Q: The target is a chromosome partitioning protein from Enteractinococcus coprophilus: MTKTIVFVNAKGGTGKTTSTICIATALAGMREVAVWDADPQGSATDWAEQAADAGQPLPFNVEIPNEVRMKHGPRHTTADYVLIDTPPGHPKVIDEAIAAADFVILPSSPAVIDLDRMLATAASIPAGVPHAALITRANKQTVAYKTAVTFLRDNSVIPVFSNAIGDRQAIQNSFGSRPDIFYDYSAVTDELLEVME

The starting design is a 91-residue minibinder: MSRSEREVLALARAVQRAYGTDDEEEAYALLRLYRRFVRRLEREGYSRREARAIAIVIVKALVIKASREGERWDLKEIAEALEAYLEFLRR

This is the structural model for those sequences.
């Protein structure tokens, strides 16, 4: 039975597409995975094409879903997981994806403006839909990271992944290549599997 | 009154509407606590702009938490939680 993981942000630059691809890569080592690129910018599709051109294709298919598939979610697929990269600023597409989701991942940097926008998105998720914030581009030495992330976690405002994605040059440089399995994303993937399986 | 301060009052009044209350003193008590939080963050080295932004995110987070099933906090409880967090940050 295929499970759907949906990645949602309110604006670009939160590491949403990078998180989609890197988590899909870590999952593909253990499960059958597909990625749906629902973002009109097509960043996930572009990434897959560049990786294939470089002779190291991604270990999963990246597909562009039509409106019917988005509305109904994945059906008649052999994948264990479908990861959906949603378009920021398209509330109808986002709402349809969330309605079909088995889990929603909300990437956000620790910057206050990004956290504010992530919280607004989280407030719109129906109560029965499992979800968690994923802190990306974390610099664990900054007071902003410690203050904001600690507050969200300690007060259970929304669920937050225990593992964060560091602000690492290697992660930022992975676009267009088959990514290494980064420890940060492997740890997040392990957390995700514990909740979903 | 700054833009962020007006937003804090708007959030306070939204909570009061959800609980059927209209105590203006309670709304201003939250505003005063927000101002204390901003001043505390400035002492920690944040610019005023940064401090206001952090403080408003935390107030919004408490309002979200107060509205979720199983919490149902009124405005006084939100203020107490923020004050407890200010005390935690001293350590």
């Amino acid at each position: 039975m295929t499970k759907t993981i949906v990645f949602v942000n309110a604006k670009g630059g939160t590491g949403k597409t990078t998180s989609t691809i890197c988590i899909a890569t870590a999952l593909a080592g253990m499960r059958e995975v597909a990625v749906w690129d629902a973002d009109p910018q097509g960043s996930a599709t572009d990434w897959a094409e560049q990786a294939a051109d470089a002779g190291q294709p991604l270990p999963f298919n990246v597909e562009i879903p039509n409106e019917v598939r988005m509305k109904h979610g994945p059906r008649h697929t052999t994948a264990d997981y479908v990861l959906i990269d949603t378009p920021p600023g398209h509330p109808k597409v986002i709402d349809e994806a969330i309605a079909a989701a088995d889990f929603v991942i909300l990437p956000s940097s620790p910057a206050v403006i990004d956290l504010d926008r992530m919280l607004a998105t989280a407030a719109s998720i129906p109560a029965g839909v499992p979800h968690a914030a994923l802190i990306t581009r974390a610099n664990k030495q900054t007071v902003a990271y410690k203050t904001a992330v600690t507050f969200l976690r300690d007060n259970s405002v929304i669920p937050v992944f225990s593992n964060a994605i560091g602000d690492r040059q290697a992660i930022q440089n992975s676009f267009g290549s088959r990514p290494d399995i980064f420890y940060d994303y492997s740890a997040v993937t392990d957390e995700l599997l514990e909740v979903m399986e | 009154m700054s833009r962020s301060e007006r937003e804090v009052l708007a959030l306070a009044r939204a909570v009061q509407r959800a609980y059927g209350t209209d105590d203006e003193e309670e709304a201003y008590a939250l505003l005063r606590l927000y101002r204390r939080f901003v001043r505390r963050l400035e002492r920690e080295g944040y610019s005023r702009r940064e401090a206001r932004a952090i403080a408003i995110v935390i107030v919004k987070a408490l309002v979200i938490k107060a509205s979720r099933e199983g919490e149902r906090w009124d405005l006084k409880e939100i203020a107490e939680a923020l004050e407890a967090y200010l005390e935690f940050l001293r350590r």

How does it sit on the target?

A: It has no reliably predicted placement. All structures and binding effects here are computed, not measured.

Q: Each step mutates the current lead, the best design so far. What does Tyr85→Phe do to binding?

A: Predicted binding is enhanced, and this becomes the current lead. The binder now has a defined placement, with Phe85 in its fourth helix against target Thr147 and Phe151. Losing the hydroxyl probably suits this largely nonpolar helical surface.

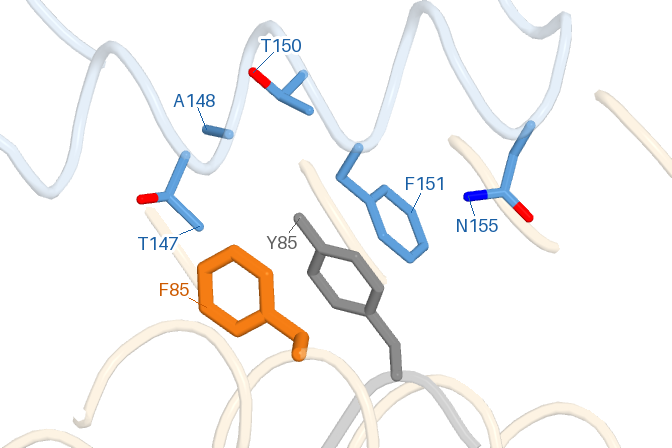
Tyr85→Phe near target Thr147 and Phe151, with the old side chain gray, the new one orange and target residues blue. In every panel, a dashed line is a polar contact in that particular model; some don't hold up in repeat predictions, and the text doesn't count them.

Q: Does Ala53→Gly make the binder stick better?

A: No, predicted binding is far worse, so alanine stays. In the binder's third helix, Ala53 touches target Val112; with glycine, the placement becomes uncertain. The lost methyl contact or a more flexible helix may be responsible in this design.

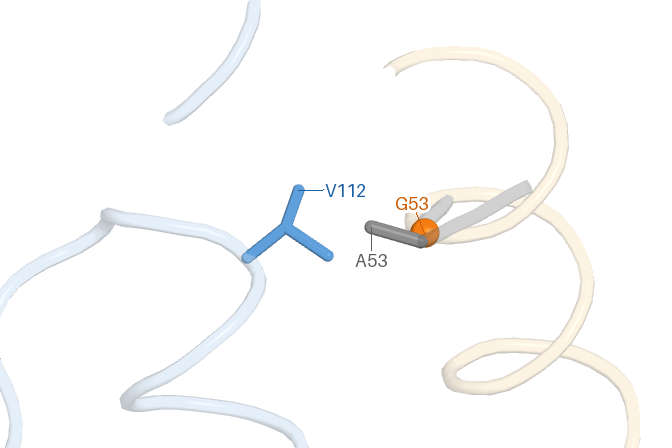
Ala53→Gly beside target Val112.

Q: How would you characterise Leu11→Phe, Val57→Ile and Phe88→Tyr together?

A: Modelled binding improves, and all three are kept. In the third helix, Val57 meets target Leu115, Asp116 and Leu119, whereas Ile57 meets Val112, Leu115 and Asp116. In the fourth, Tyr88 rests against target Thr147 and Phe151, where Phe88 has no consistent contact. Position 11, in the first helix, has none either way.

Elsewhere, binder Ile64 gains target Leu119 and binder Phe85 gains target Ala148, while binder Leu62 loses target Phe151. No single mutation can take the credit.

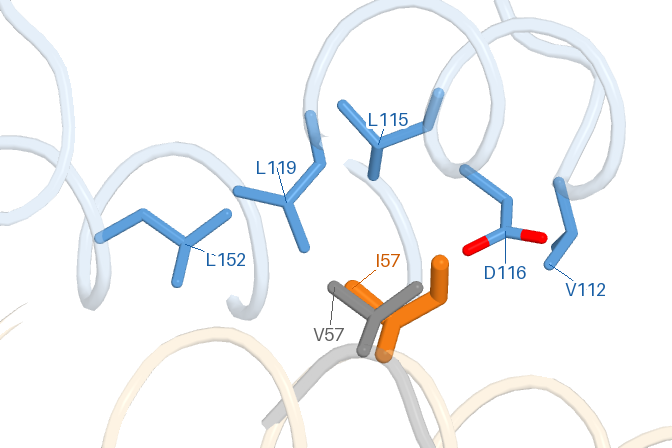
Val57→Ile among target Val112, Leu115, Asp116 and Leu119.

Q: Tighter or looser after Tyr88→Ile?

A: Far looser, by prediction, so Tyr88 stays. Without its ring on target Thr147 and Phe151, no dependable arrangement emerges. Isoleucine, shorter and branched near the backbone, may reach that surface poorly.

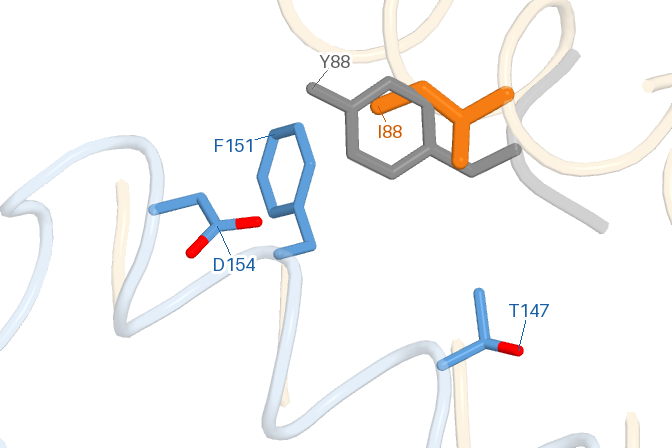
Tyr88→Ile near target Thr147, Phe151 and Asp154.

Q: What is the consequence of Ala61→Leu?

A: Computed binding is greatly reduced, and the mutation is dropped. Ala61, in the third helix, nestles against target Leu119 and Leu152. The leucine variant cannot be placed reliably, suggesting too little room for a larger side chain.

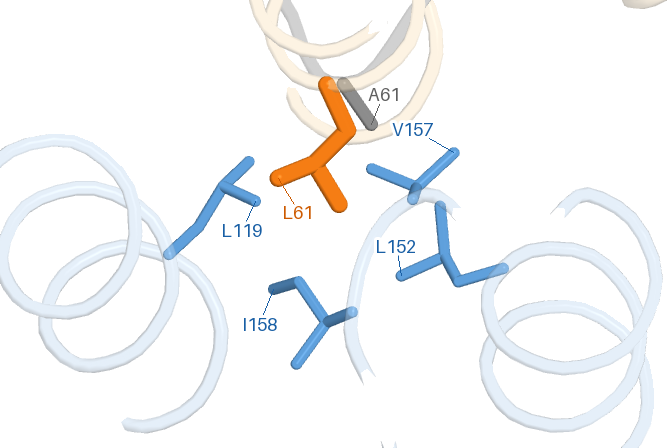
Ala61→Leu, overlaid on the earlier design's pose, near target Leu119 and Leu152.

Q: Does Lys60→Leu help binding?

A: No, it is predicted to make binding much worse, so lysine stays. Lys60, in the third helix, forms a salt bridge with target Asp116. Leucine cannot pair with that charge, which may explain why the placement becomes uncertain.

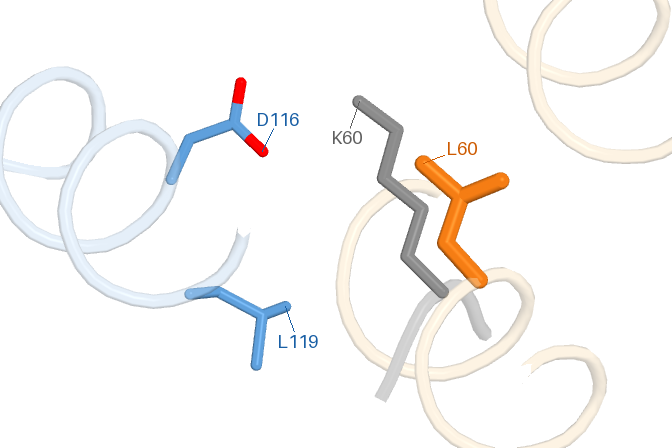
Lys60→Leu, overlaid on the earlier design's pose, near target Asp116 and Leu119.

Q: How does Lys60→Arg fare?

A: Predicted binding is impaired, and the current lead stands. Both side chains form the salt bridge with target Asp116, so the contacts do not explain the loss. Arginine's broader charged tip may fit less comfortably.

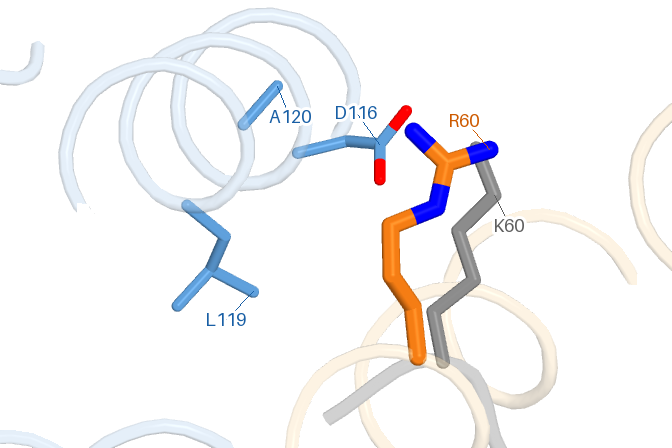
Lys60→Arg near target Asp116, Leu119 and Ala120.

Q: Tighter or looser with Tyr46→Ile, Lys65→Trp and Arg68→Leu?

A: Looser in the model, so none is kept. Binder loop position 46 touches target Ala144 either way. In the third helix, Lys65 contacts target Ser156 and Val157, while Trp65 retains only Val157. Leu68 reaches target Ala123, where Arg68 has no stable partner.

Binder Glu50 also gains packing and a hydrogen bond with target Thr142, and binder Tyr88 a hydrogen bond to target Asp154. New contacts evidently need not make a better design, and the loss cannot be assigned to one mutation.

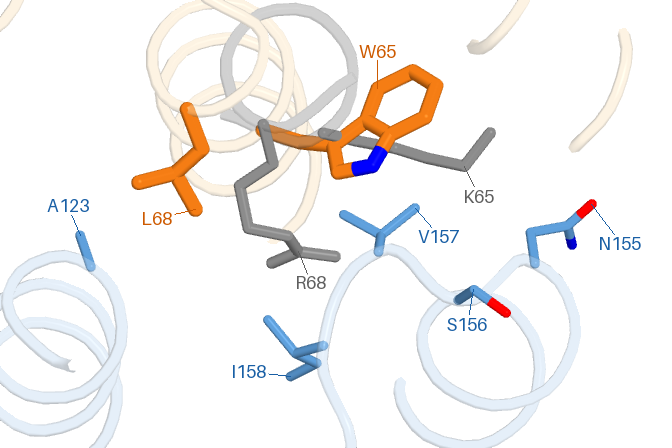
Arg68→Leu and Lys65→Trp near target Ala123, Ser156 and Val157.

Q: Summarise the effect of Lys65→Asn, Arg68→Val and Phe85→Glu.

A: Expected binding is sharply reduced, and all three are discarded. In the current lead, Lys65 touches target Ser156 and Val157, Arg68 lacks a regular partner, and Phe85 covers target Thr147, Ala148 and Phe151. The variant has no clear placement. A charge on that nonpolar patch is a plausible cause, but this step does not isolate it.

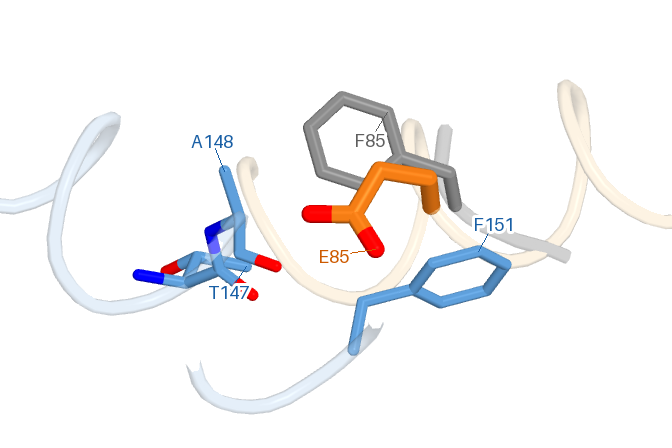
Phe85→Glu, overlaid on the earlier design's pose, near target Thr147, Ala148 and Phe151.

Q: Does the binder hold on better with Ile54→Phe?

A: No, predicted binding is far worse, and the current lead stands. Ile54, in the third helix, lies against target Ala144. With phenylalanine the model finds no convincing fit, perhaps because the ring crowds closely approaching helices.

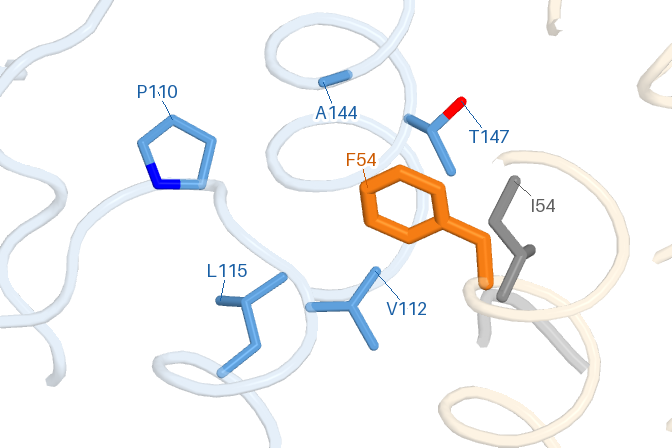
Ile54→Phe near target Val112, Leu115, Ala144 and Thr147.

Q: Characterise the outcome of Ile54→Val.

A: Computed binding improves, and Val54 joins the current lead. It keeps the contact with target Ala144 using one carbon fewer. Together with the phenylalanine result, this suggests that space here is limited.

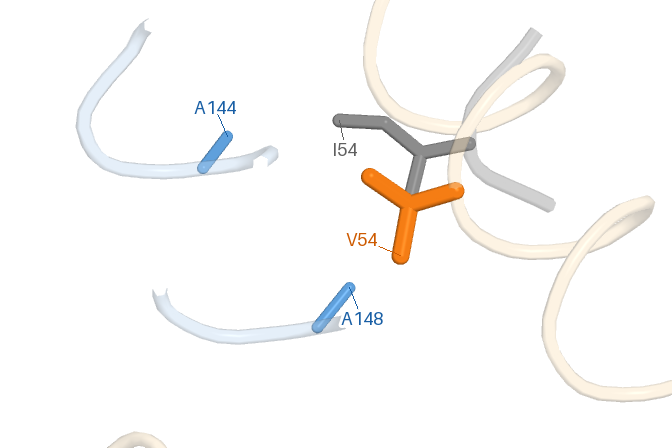
Ile54→Val beside target Ala144 and Ala148.

Q: Tighter or looser after Ala61→Tyr?

A: Much looser, by prediction, so Ala61 stays against target Leu119 and Leu152. Like leucine, tyrosine leaves the placement unresolved, strengthening the inference that this position needs a small side chain.

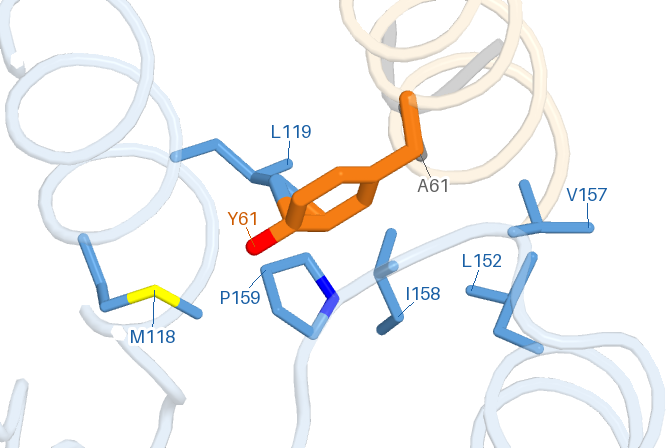
Ala61→Tyr among target Leu119, Leu152, Val157 and Ile158.

Q: What does Tyr88→Met do to binding?

A: Predicted binding is essentially unaltered, and Tyr88 is retained. Methionine preserves the contacts with target Thr147 and Phe151 and adds Thr150. Its long, flexible chain may cover the surface in a way isoleucine cannot, so a ring seems optional here.

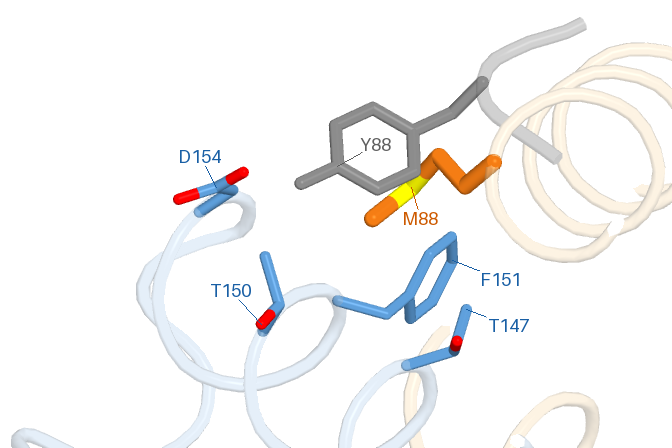
Tyr88→Met near target Thr147, Thr150 and Phe151.

Q: With Val54 now in the binder, does Lys60→Arg make it stick better?

A: No, modelled binding is far worse, so Lys60 stays. Both residues touch target Asp116 and form a salt bridge with it. Again the contacts leave the difference unexplained, but positive charge alone appears insufficient.

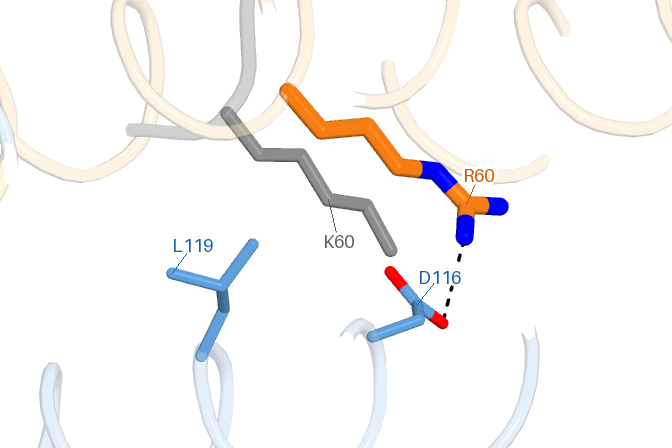
Lys60→Arg beside target Asp116 and Leu119.

Q: How would you characterise the outcome of Phe85→Val?

A: Predicted binding is severely impaired, so Phe85 stays. Its ring spans target Thr147, Ala148 and Phe151, while the valine variant has no trustworthy placement. Valine is nonpolar too, but probably too short to cover that patch.

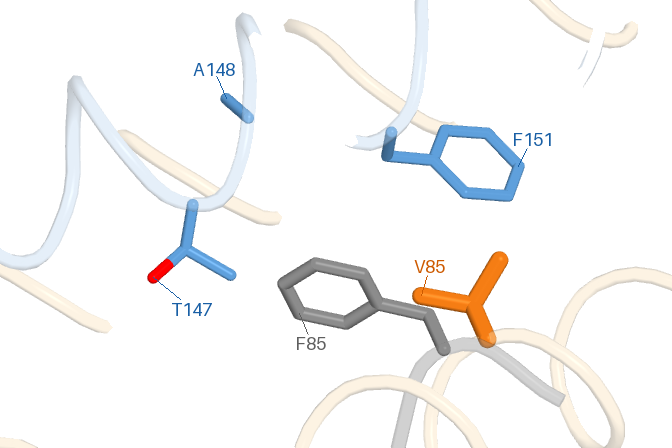
Phe85→Val near target Thr147, Ala148 and Phe151.

Q: Tighter or looser after Ala53→Gly in the current lead?

A: Far tighter, by prediction, and glycine is kept. Ala53 rests on target Val112, whereas Gly53 only grazes target Val112 and Tyr145. Meanwhile binder Val54 gains target Tyr145, and binder Ile57 gains target Leu119. Removing the methyl may let these neighbours settle closer.

The same mutation fares far worse before the binder carries Phe11, Val54, Ile57 and Tyr88. Its effect appears to depend on that background, though which of those changes matters is unresolved.

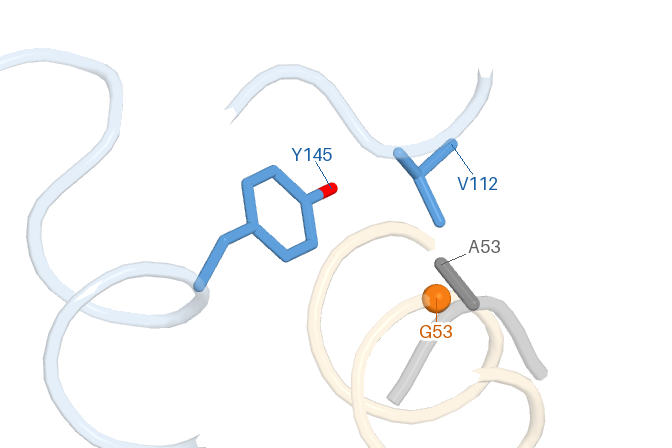
Ala53→Gly beside target Val112 and Tyr145.

Q: Which design is best overall?

A: The one carrying Leu11→Phe, Ala53→Gly, Ile54→Val, Val57→Ile, Tyr85→Phe and Phe88→Tyr. It has a confidently modelled interface and is predicted to bind far better than the start.

Its sequence is: MSRSEREVLAFARAVQRAYGTDDEEEAYALLRLYRRFVRRLEREGYSRREARGVAIIIVKALVIKASREGERWDLKEIAEALEAFLEYLRR

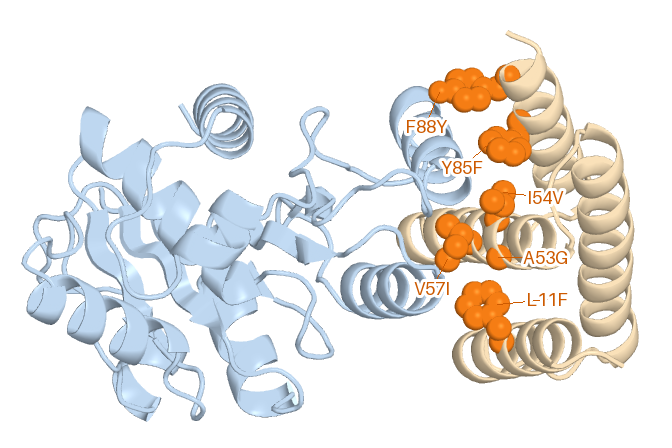
The final complex, with the target pale blue, the binder pale orange and side chains that differ from the start as orange spheres.

Q: What does this target want from a binder?

A: The predictions favor a close-fitting, mostly nonpolar face on the binder's third and fourth helices. Binder Ile57, Ile58, Leu62 and Ile64 cover a surface including target Val112, Leu115, Leu119, Leu152 and Val157. Small binder residues accompany them: Ala61, Val54 and, in this background, Gly53.

Around target Phe151, the predictions favor phenylalanine at binder position 85 and tyrosine or methionine at 88. Binder Lys60 pairs with target Asp116, although binder Glu7 leaves a like charge near that aspartate. Hydrogen bonds link binder Arg49 to target Tyr145, binder Arg68 to the target backbone at Ala122 and Ile125, and binder Tyr88 to target Asp154.

In the binder, the predictions argue against bulk at 54 or 61, leucine or arginine at 60, tyrosine or valine at 85, and isoleucine at 88.